# Side-chain changes in a nanobody against an XRE family regulator

The site on this bacterial XRE family transcriptional regulator posed a mixed chemical problem. Its helices and adjoining loops placed small nonpolar side chains beside charged ones and exposed backbone. A nanobody had to cover the greasy parts without stranding polar groups away from water. Every structure and effect described here came from a computer prediction, and none was measured.

Target sequence: MKNFKGSMSMSEAVRRMVDDSGLPLKAIAAETGKGYTTLYRELDSEDDGAKIGVDTLPLLIRACCGDAPQEPPLPLVVLAARFGFRLVSDDVQPDKDDVRDECLDDGQALAAFHRAVREGKANPHTIEQMATELATEIAETSAAYASEWERQNRELQ

Starting nanobody: QVQLQESGGGLVQPGGSLRLSCAASGRTDNIYAMSWFRQAPGKEREFVAVALVILGETFYADSVQGRFTVSRDDAKNTVYLQMNSLKPEDTAVYYCAIILFDSSGRRTTYWGQGTQVTVSA

The predicted pose of the binder on its target:
């Protein structure tokens, strides 16, 4: 998982997500069922009197990013990083037909990561990106195994 | 996979009108929004208008509010942009964009190739 960028606030993370959605704020408000003026005030960095409710955040994420975004929504990244957690996707789809081919990819990625760490020349952000990519590859292998296991057990029944 | 085909651009005098079309083909079930963006030379792409498919509502950038109208023909999976009272500032390449959710709930945006609109005397 990528590191939290500087001291970005949760409000800034939400505003950035909305800005990157490709939809105007009025459309986001309509999709979430919030009034435009209410949402505008909640996202306004200069209005300390209006706060985004905790239950509004999932609605905003759905409207801006969907139910299963390919990249973690920025507000989740910021929140997780503040408490020292990383995000991994639950819905990882393998690219390979065979679990053993996924395992080979994992081994190559692990070796590259270890070599970079042992050489000690890459900056820490590069090392962390490699670690995040490796975690994703391992999750893909796990998903491939689970999918094949369920298919085999369903067919035998 | 969605293919977008824009049409209707051209040269027009100030105060004139144009109607842009964008036809979507391919896997077009679950379209969430159909929208228009534009990019003038040397500027960043900017939002123009959007039609939300399920809600049936439309929204516009402030700079075009009252002059442009977005509409849809659901039978043809086509979005239109009616542009009235055109100004030289509206000169840009206009892009159609479609946002959809796939069966797993992932949000994907498809872009058209763009159509040139030029407003000059």
């Amino acid at each position: 998982m990528k590191n939290f960028k500087g001291s970005m606030s949760m409000s800034e993370a939400v505003r950035r997500m909305v800005d990157d959605s490709g939809l105007p704020l009025k459309a986001i408000a309509a999709e979430t069922g919030k009034g435009y003026t209410t949402l505008y005030r909640e996202l306004d960095s200069e209005d300390d009197g209006a706060k985004i409710g905790v239950d509004t955040l999932p609605l905003l994420i759905r409207a801006c990013c969907g139910d299963a975004p390919q990249e973690p929504p920025l507000p989740l990244v910021v929140l997780a990083a503040r408490f020292g957690f990383r995000l991994v996707s639950d819905d990882v789809q393998p690219d390979k037909d065979d679990v053993r081919d996924e395992c080979l990819d994992d081994g190559q990625a692990l070796a590259a990561f270890h070599r970079a760490v042992r050489e000690g020349k890459a900056n820490p952000h590069t090392i962390e990106q490699m670690a995040t990519e490796l975690a994703t590859e391992i999750a893909e292998t796990s998903a491939a195994y689970a999918s094949e296991w369920e298919r085999q057990n369903r067919e035998l029944q | 996979q969605v293919q977008l085909q824009e049409s209707g651009g051209g040269l027009v005098q100030p105060g004139g009108s144009l109607r842009l079309s964008c036809a979507a083909s391919g896997r077009t079930d679950n379209i969430y929004a159909m929208s228009w963006f534009r990019q003038a030379p040397g500027k960043e792409r900017e939002f123009v208008a959007v039609a939300l498919v399920i809600l049936g509502e439309t929204f516009y950038a402030d700079s075009v509010q009252g002059r442009f109208t977005v509409s849809r023909d659901d039978a043809k999976n086509t979005v239109y942009l009616q542009m009235n009272s055109l100004k030289p500032e509206d000169t840009a390449v206009y892009y159609c964009a479609i946002i959809l959710f796939d069966s797993s709930g992932r949000r994907t945006t498809y872009w058209g190739q763009g159509t040139q609109v030029t407003v000059s005397a």

Numbering ran sequentially along each chain, without an antibody scheme. Each step changed the template, meaning the best design up to that point.

At the start, the binder's CDR2 and framework covered the target between G22 and E31, while CDR3 lay mainly along target C64 to Q70. Binder Y32, in CDR1, bridged the two regions.

## Step 1: I54R

I54R brought a large improvement in predicted affinity. In CDR2, isoleucine had made no lasting contact, whereas arginine formed a salt bridge with target E31. Its length and positive charge probably let an idle position reach the carboxylate. This became the template.

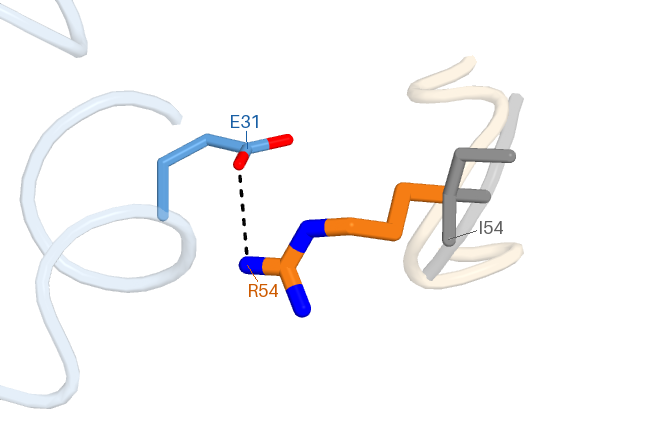
Binder I54R beside target E31, with the old side chain gray, the new one orange and target residues blue. Here and below, any dashes link polar atoms that lie close in one sampled model; some don't hold up in repeat predictions, and the text doesn't count them.

## Step 2: Y32K

With Y32K, the binder was expected to bind far less avidly. The tyrosine had rested against target L23, E31 and A63 and hydrogen-bonded to the A63 backbone. Lysine yielded no reliable pose, suggesting that a positive charge near E31 could not replace the ring. The template kept Y32.

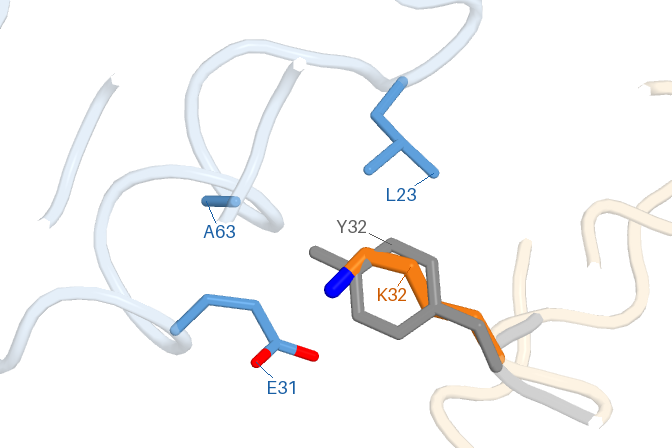
Binder Y32K with target L23, E31 and A63.

## Step 3: Y32R

Putting Y32R into the binder also made predicted affinity fall steeply. Arginine offered a flat end group and hydrogen-bond donors, yet the complex could not be placed with confidence. Charge may have been a poor fit beside nonpolar target L23 and A63. The change was discarded.

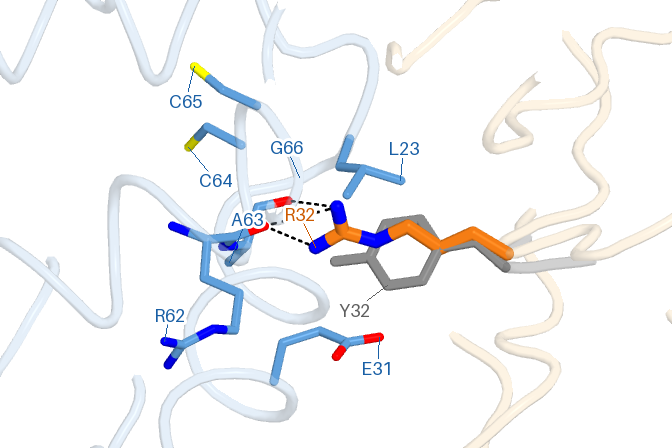
Binder Y32R with target L23, E31 and R62 through G66.

## Step 4: L55I

L55I came out about level with the template in predicted binding. In CDR2, leucine had touched target A30 and E31, while isoleucine touched only A30. A similarly sized nonpolar side chain apparently sufficed, but L55 stayed.

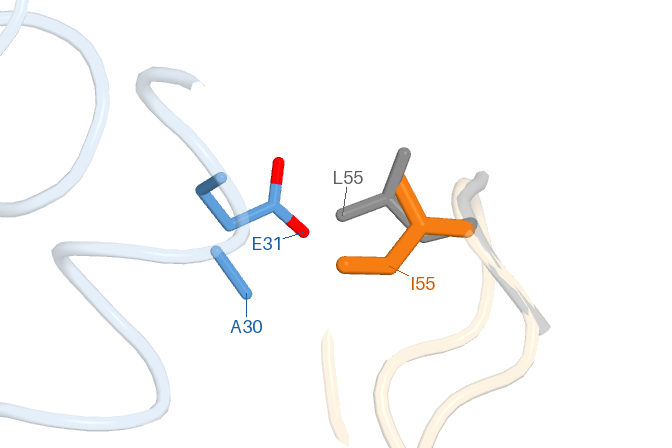
Binder L55I with target A30 and E31.

## Step 5: L55F and R107H

Once L55F and R107H were made, the modelled grip was far looser. No dependable pose emerged, and both were dropped. Besides touching target C65, CDR3's R107 had hydrogen-bonded to the backbone of target S21 and C64, a reach that histidine probably lacked. Phenylalanine also added bulk beside target A30, so neither change could be blamed alone.

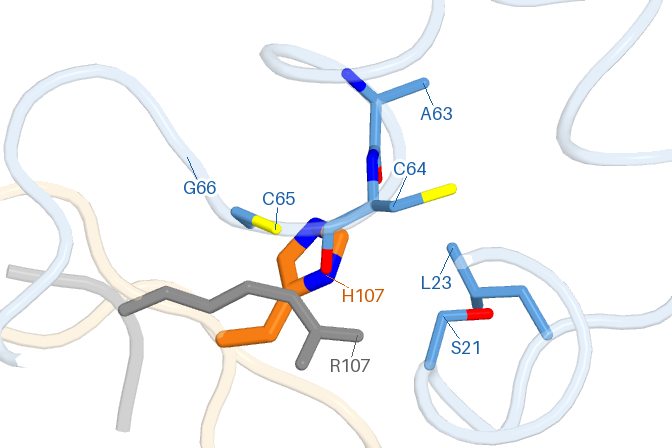
Binder R107H with target S21, L23 and A63 through G66.

## Step 6: L52M

L52M gave a clear improvement in predicted affinity and joined the template. In CDR2, leucine had lain against target A27 and E31, and methionine kept both while reaching target L23. Its longer, flexible chain plausibly filled this nonpolar patch better. Binder R106 also gained a hydrogen bond to target Q70.

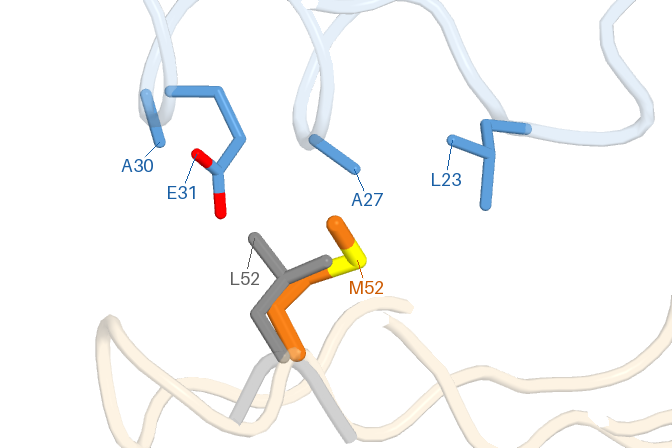
Binder L52M with target L23, A27, A30 and E31.

## Step 7: Y32N and A33R

With Y32N and A33R, the binder was predicted to bind much less avidly, and its pose was uncertain. Asparagine removed the ring that had met target L23 and E31, while arginine put a bulky charge where alanine had just grazed L23. Either could have disrupted the fit, and neither was kept.

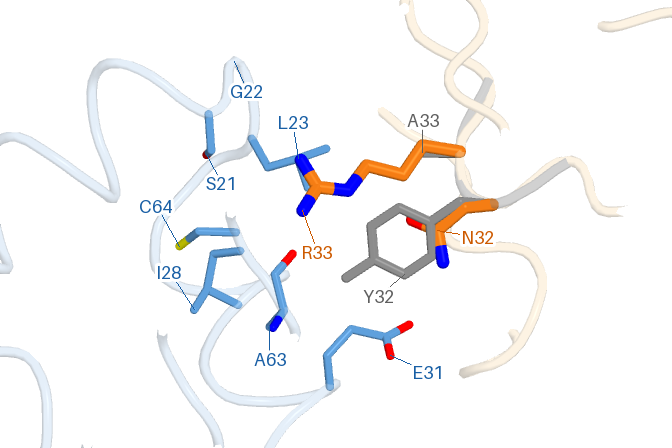
Binder Y32N and A33R, laid onto the earlier design's pose, with target S21, G22, L23, I28, E31, A63 and C64.

## Step 8: F101Q

Introducing F101Q sharply lowered predicted affinity. The CDR3 phenylalanine had lain on target G66, where the absence of a side chain lets a ring approach the backbone. Glutamine found no stable contact, and the pose shifted. Binder Y32 lost its hydrogen bond to target A63, and both Y32 and M52 lost packing on target E31. New polar contacts with target D20, G22 and E31 did not compensate. F101 apparently helped seat the whole binder, and it stayed.

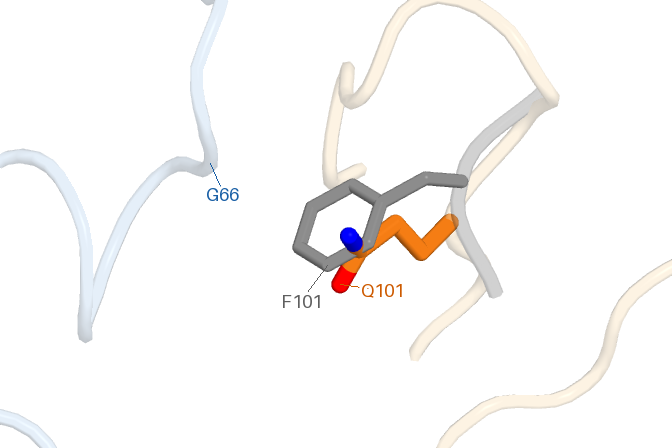
Binder F101Q with target G66.

## Step 9: S104G

S104G finished roughly even with the template in predicted binding and was not adopted. Serine and glycine alike only brushed target A68, so this CDR3 hydroxyl seemed dispensable. Binder F59 lost contact with target A30 at no evident cost.

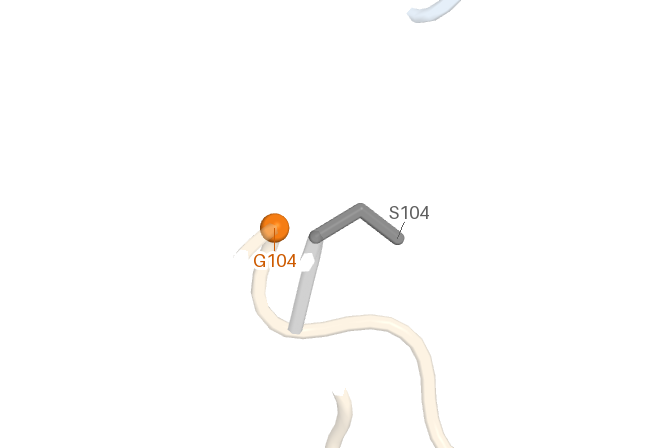
Binder S104G, with no target residue close enough to be drawn.

## Step 10: L55I and D102G

After L55I and D102G, the modelled grip was about as tight as before. This time isoleucine retained contact with both target A30 and E31, while CDR3 position 102 engaged the target with neither side chain. Binder R54 gained a hydrogen bond to the E31 backbone, and R106 lost its bond to target Q70. The template was unchanged.

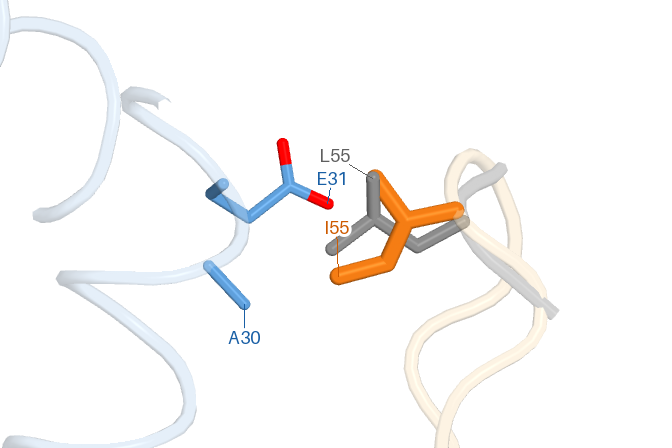
Binder L55I with target A30 and E31.

## Step 11: V50W and L55Y

V50W with L55Y caused a large decline in predicted affinity and left no trustworthy pose. These CDR2 positions had held compact side chains, valine against target P24 and leucine against target A30 and E31. Large rings may have crowded the surface, although the pair could not show which mattered. Both were dropped.

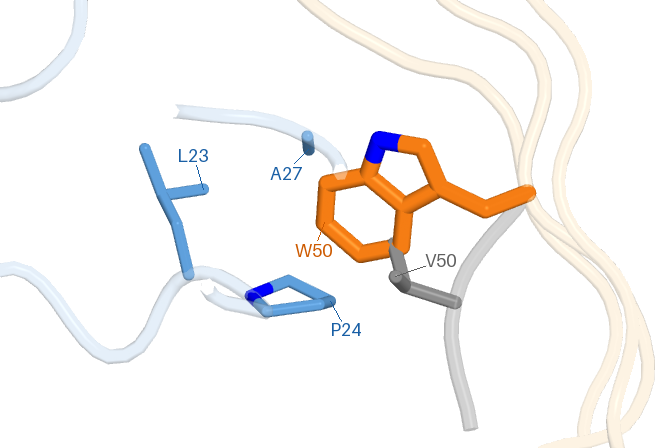
Binder V50W with target L23, P24 and A27.

## Step 12: G56N and T109D

With G56N and T109D, the binder was expected to bind more avidly, and both entered the template. Neither position, in CDR2 and CDR3 respectively, made steady contact before or after. Binder R106 even lost its hydrogen bond to target Q70, and R107 its packing on target C65. The contacts did not explain the gain, and neither change could be credited alone.

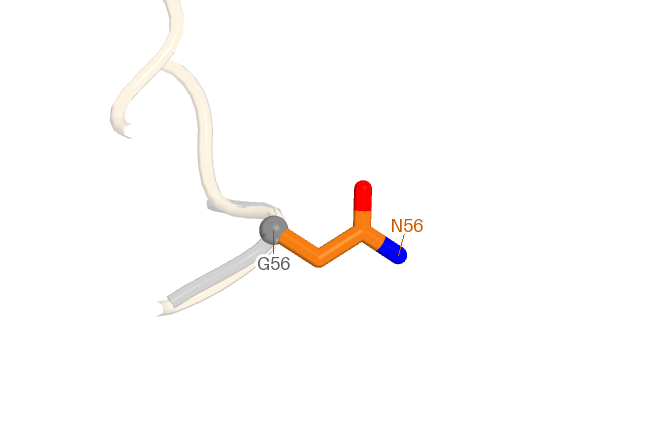
Binder G56N, with no target residue close enough to be drawn.

## Step 13: Y32L

Substituting Y32L made predicted affinity drop far below the template's. Tyrosine had pressed on target E31 and A63 and bonded to the A63 backbone, but leucine only skimmed these residues and target L23. Being nonpolar was apparently insufficient without the ring's reach and hydroxyl. Y32 was retained.

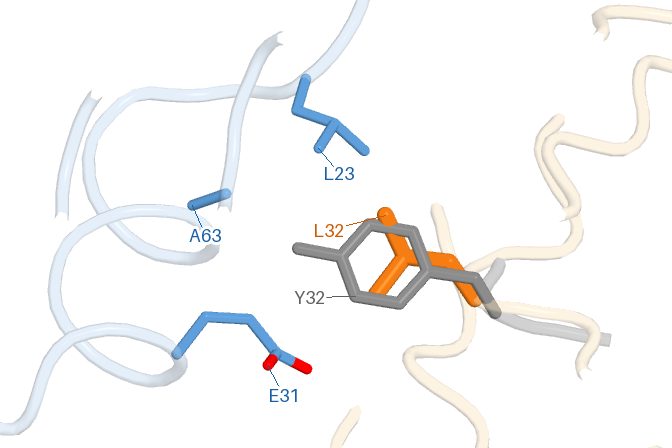
Binder Y32L with target L23, E31 and A63.

## Step 14: R107S

R107S landed far behind the template in predicted binding, with no convincing pose. Serine was probably too short to replace arginine's hydrogen bonds to the backbone of target S21 and C64, or its packing on S21. Made alone, this change showed the importance of R107, which was kept.

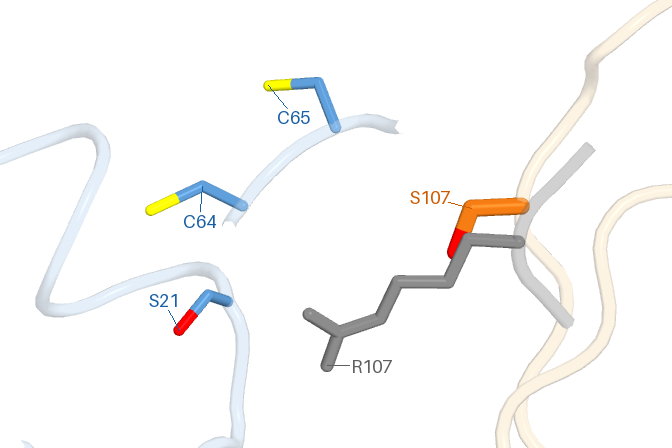
Binder R107S with target S21, C64 and C65.

## Step 15: F101G and R107F

Once F101G and R107F were made, the predicted grip loosened greatly and no pose was credible. Glycine removed the ring covering target C65 and G66, and phenylalanine's side chain could not donate hydrogen bonds to target S21 and C64. Each position had already proved sensitive alone, so both may have contributed. The pair was rejected.

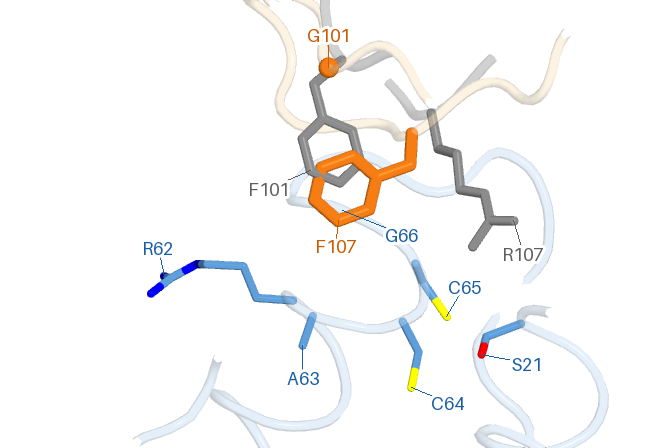
Binder F101G and R107F, laid onto the earlier design's pose, with target S21 and R62 through G66.

## Step 16: M52I

M52I produced a steep decline in predicted affinity. Methionine had spanned target L23, A27 and E31, whereas isoleucine reached only A27. Binder Y32 gained packing on L23 and traded its hydrogen bond to target A63 for one to E31. Branching close to the backbone seemed to suit this spot poorly, and M52 stayed.

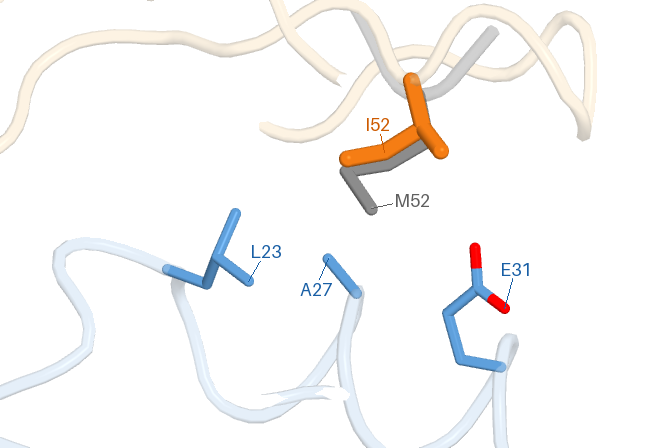
Binder M52I with target L23, A27 and E31.

## Step 17: Y32K and L55Y

With Y32K and L55Y, the binder was again expected to bind far less avidly. Lysine preserved contact with target E31 and the hydrogen bond to the A63 backbone, but lost packing on A63. Tyrosine at 55 scarcely met target A30 and E31. New contacts from binder F59 to target P24 and from R107 to target C65 did not rescue the pair, which was discarded. The hydrogen bond alone seemed insufficient, though the two effects were not separated.

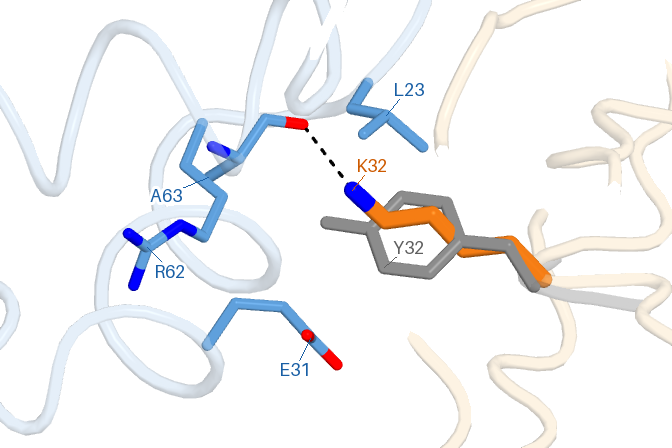
Binder Y32K with target L23, E31, R62 and A63.

## The resulting design

The best design carried I54R, L52M, G56N and T109D. It had a confidently modelled interface and far better predicted binding than the start.

Final nanobody: QVQLQESGGGLVQPGGSLRLSCAASGRTDNIYAMSWFRQAPGKEREFVAVAMVRLNETFYADSVQGRFTVSRDDAKNTVYLQMNSLKPEDTAVYYCAIILFDSSGRRTDYWGQGTQVTVSA

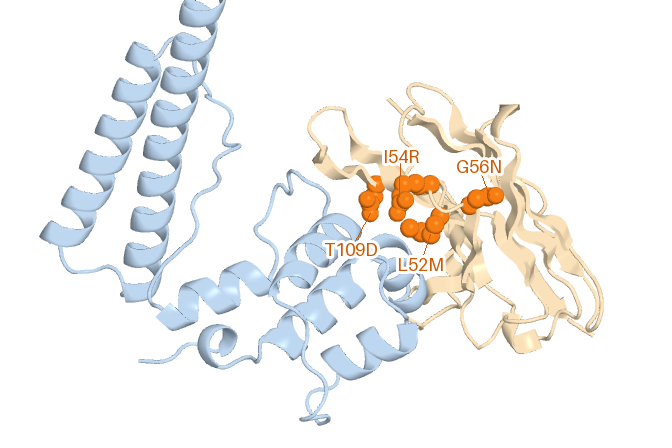
The whole final complex, with the target pale blue, the binder pale orange and side chains that differ from the start as orange spheres.

## What this target wanted

The predictions favored keeping the binder's Y32 between target E31 and A63, F101 over target C65 and G66, and R107 bonded to the backbone of target S21 and C64. In CDR2, they favored flexible, nonpolar M52 across target L23, A27 and E31, and positively charged R54 opposite E31.

Binder position 55 accepted leucine or isoleucine, and 102 and 104 tolerated glycine. N56 and D109 were favored as a pair, for unclear reasons. Binder F37, F47, F59, I99, G105 and R106 also lined the interface but were never varied.

The predictions argued against every tested replacement of Y32, F101 or R107, and against isoleucine at 52. Aromatic residues at 50 or 55 and arginine at 33 also looked unfavorable, although they were only tried alongside other changes.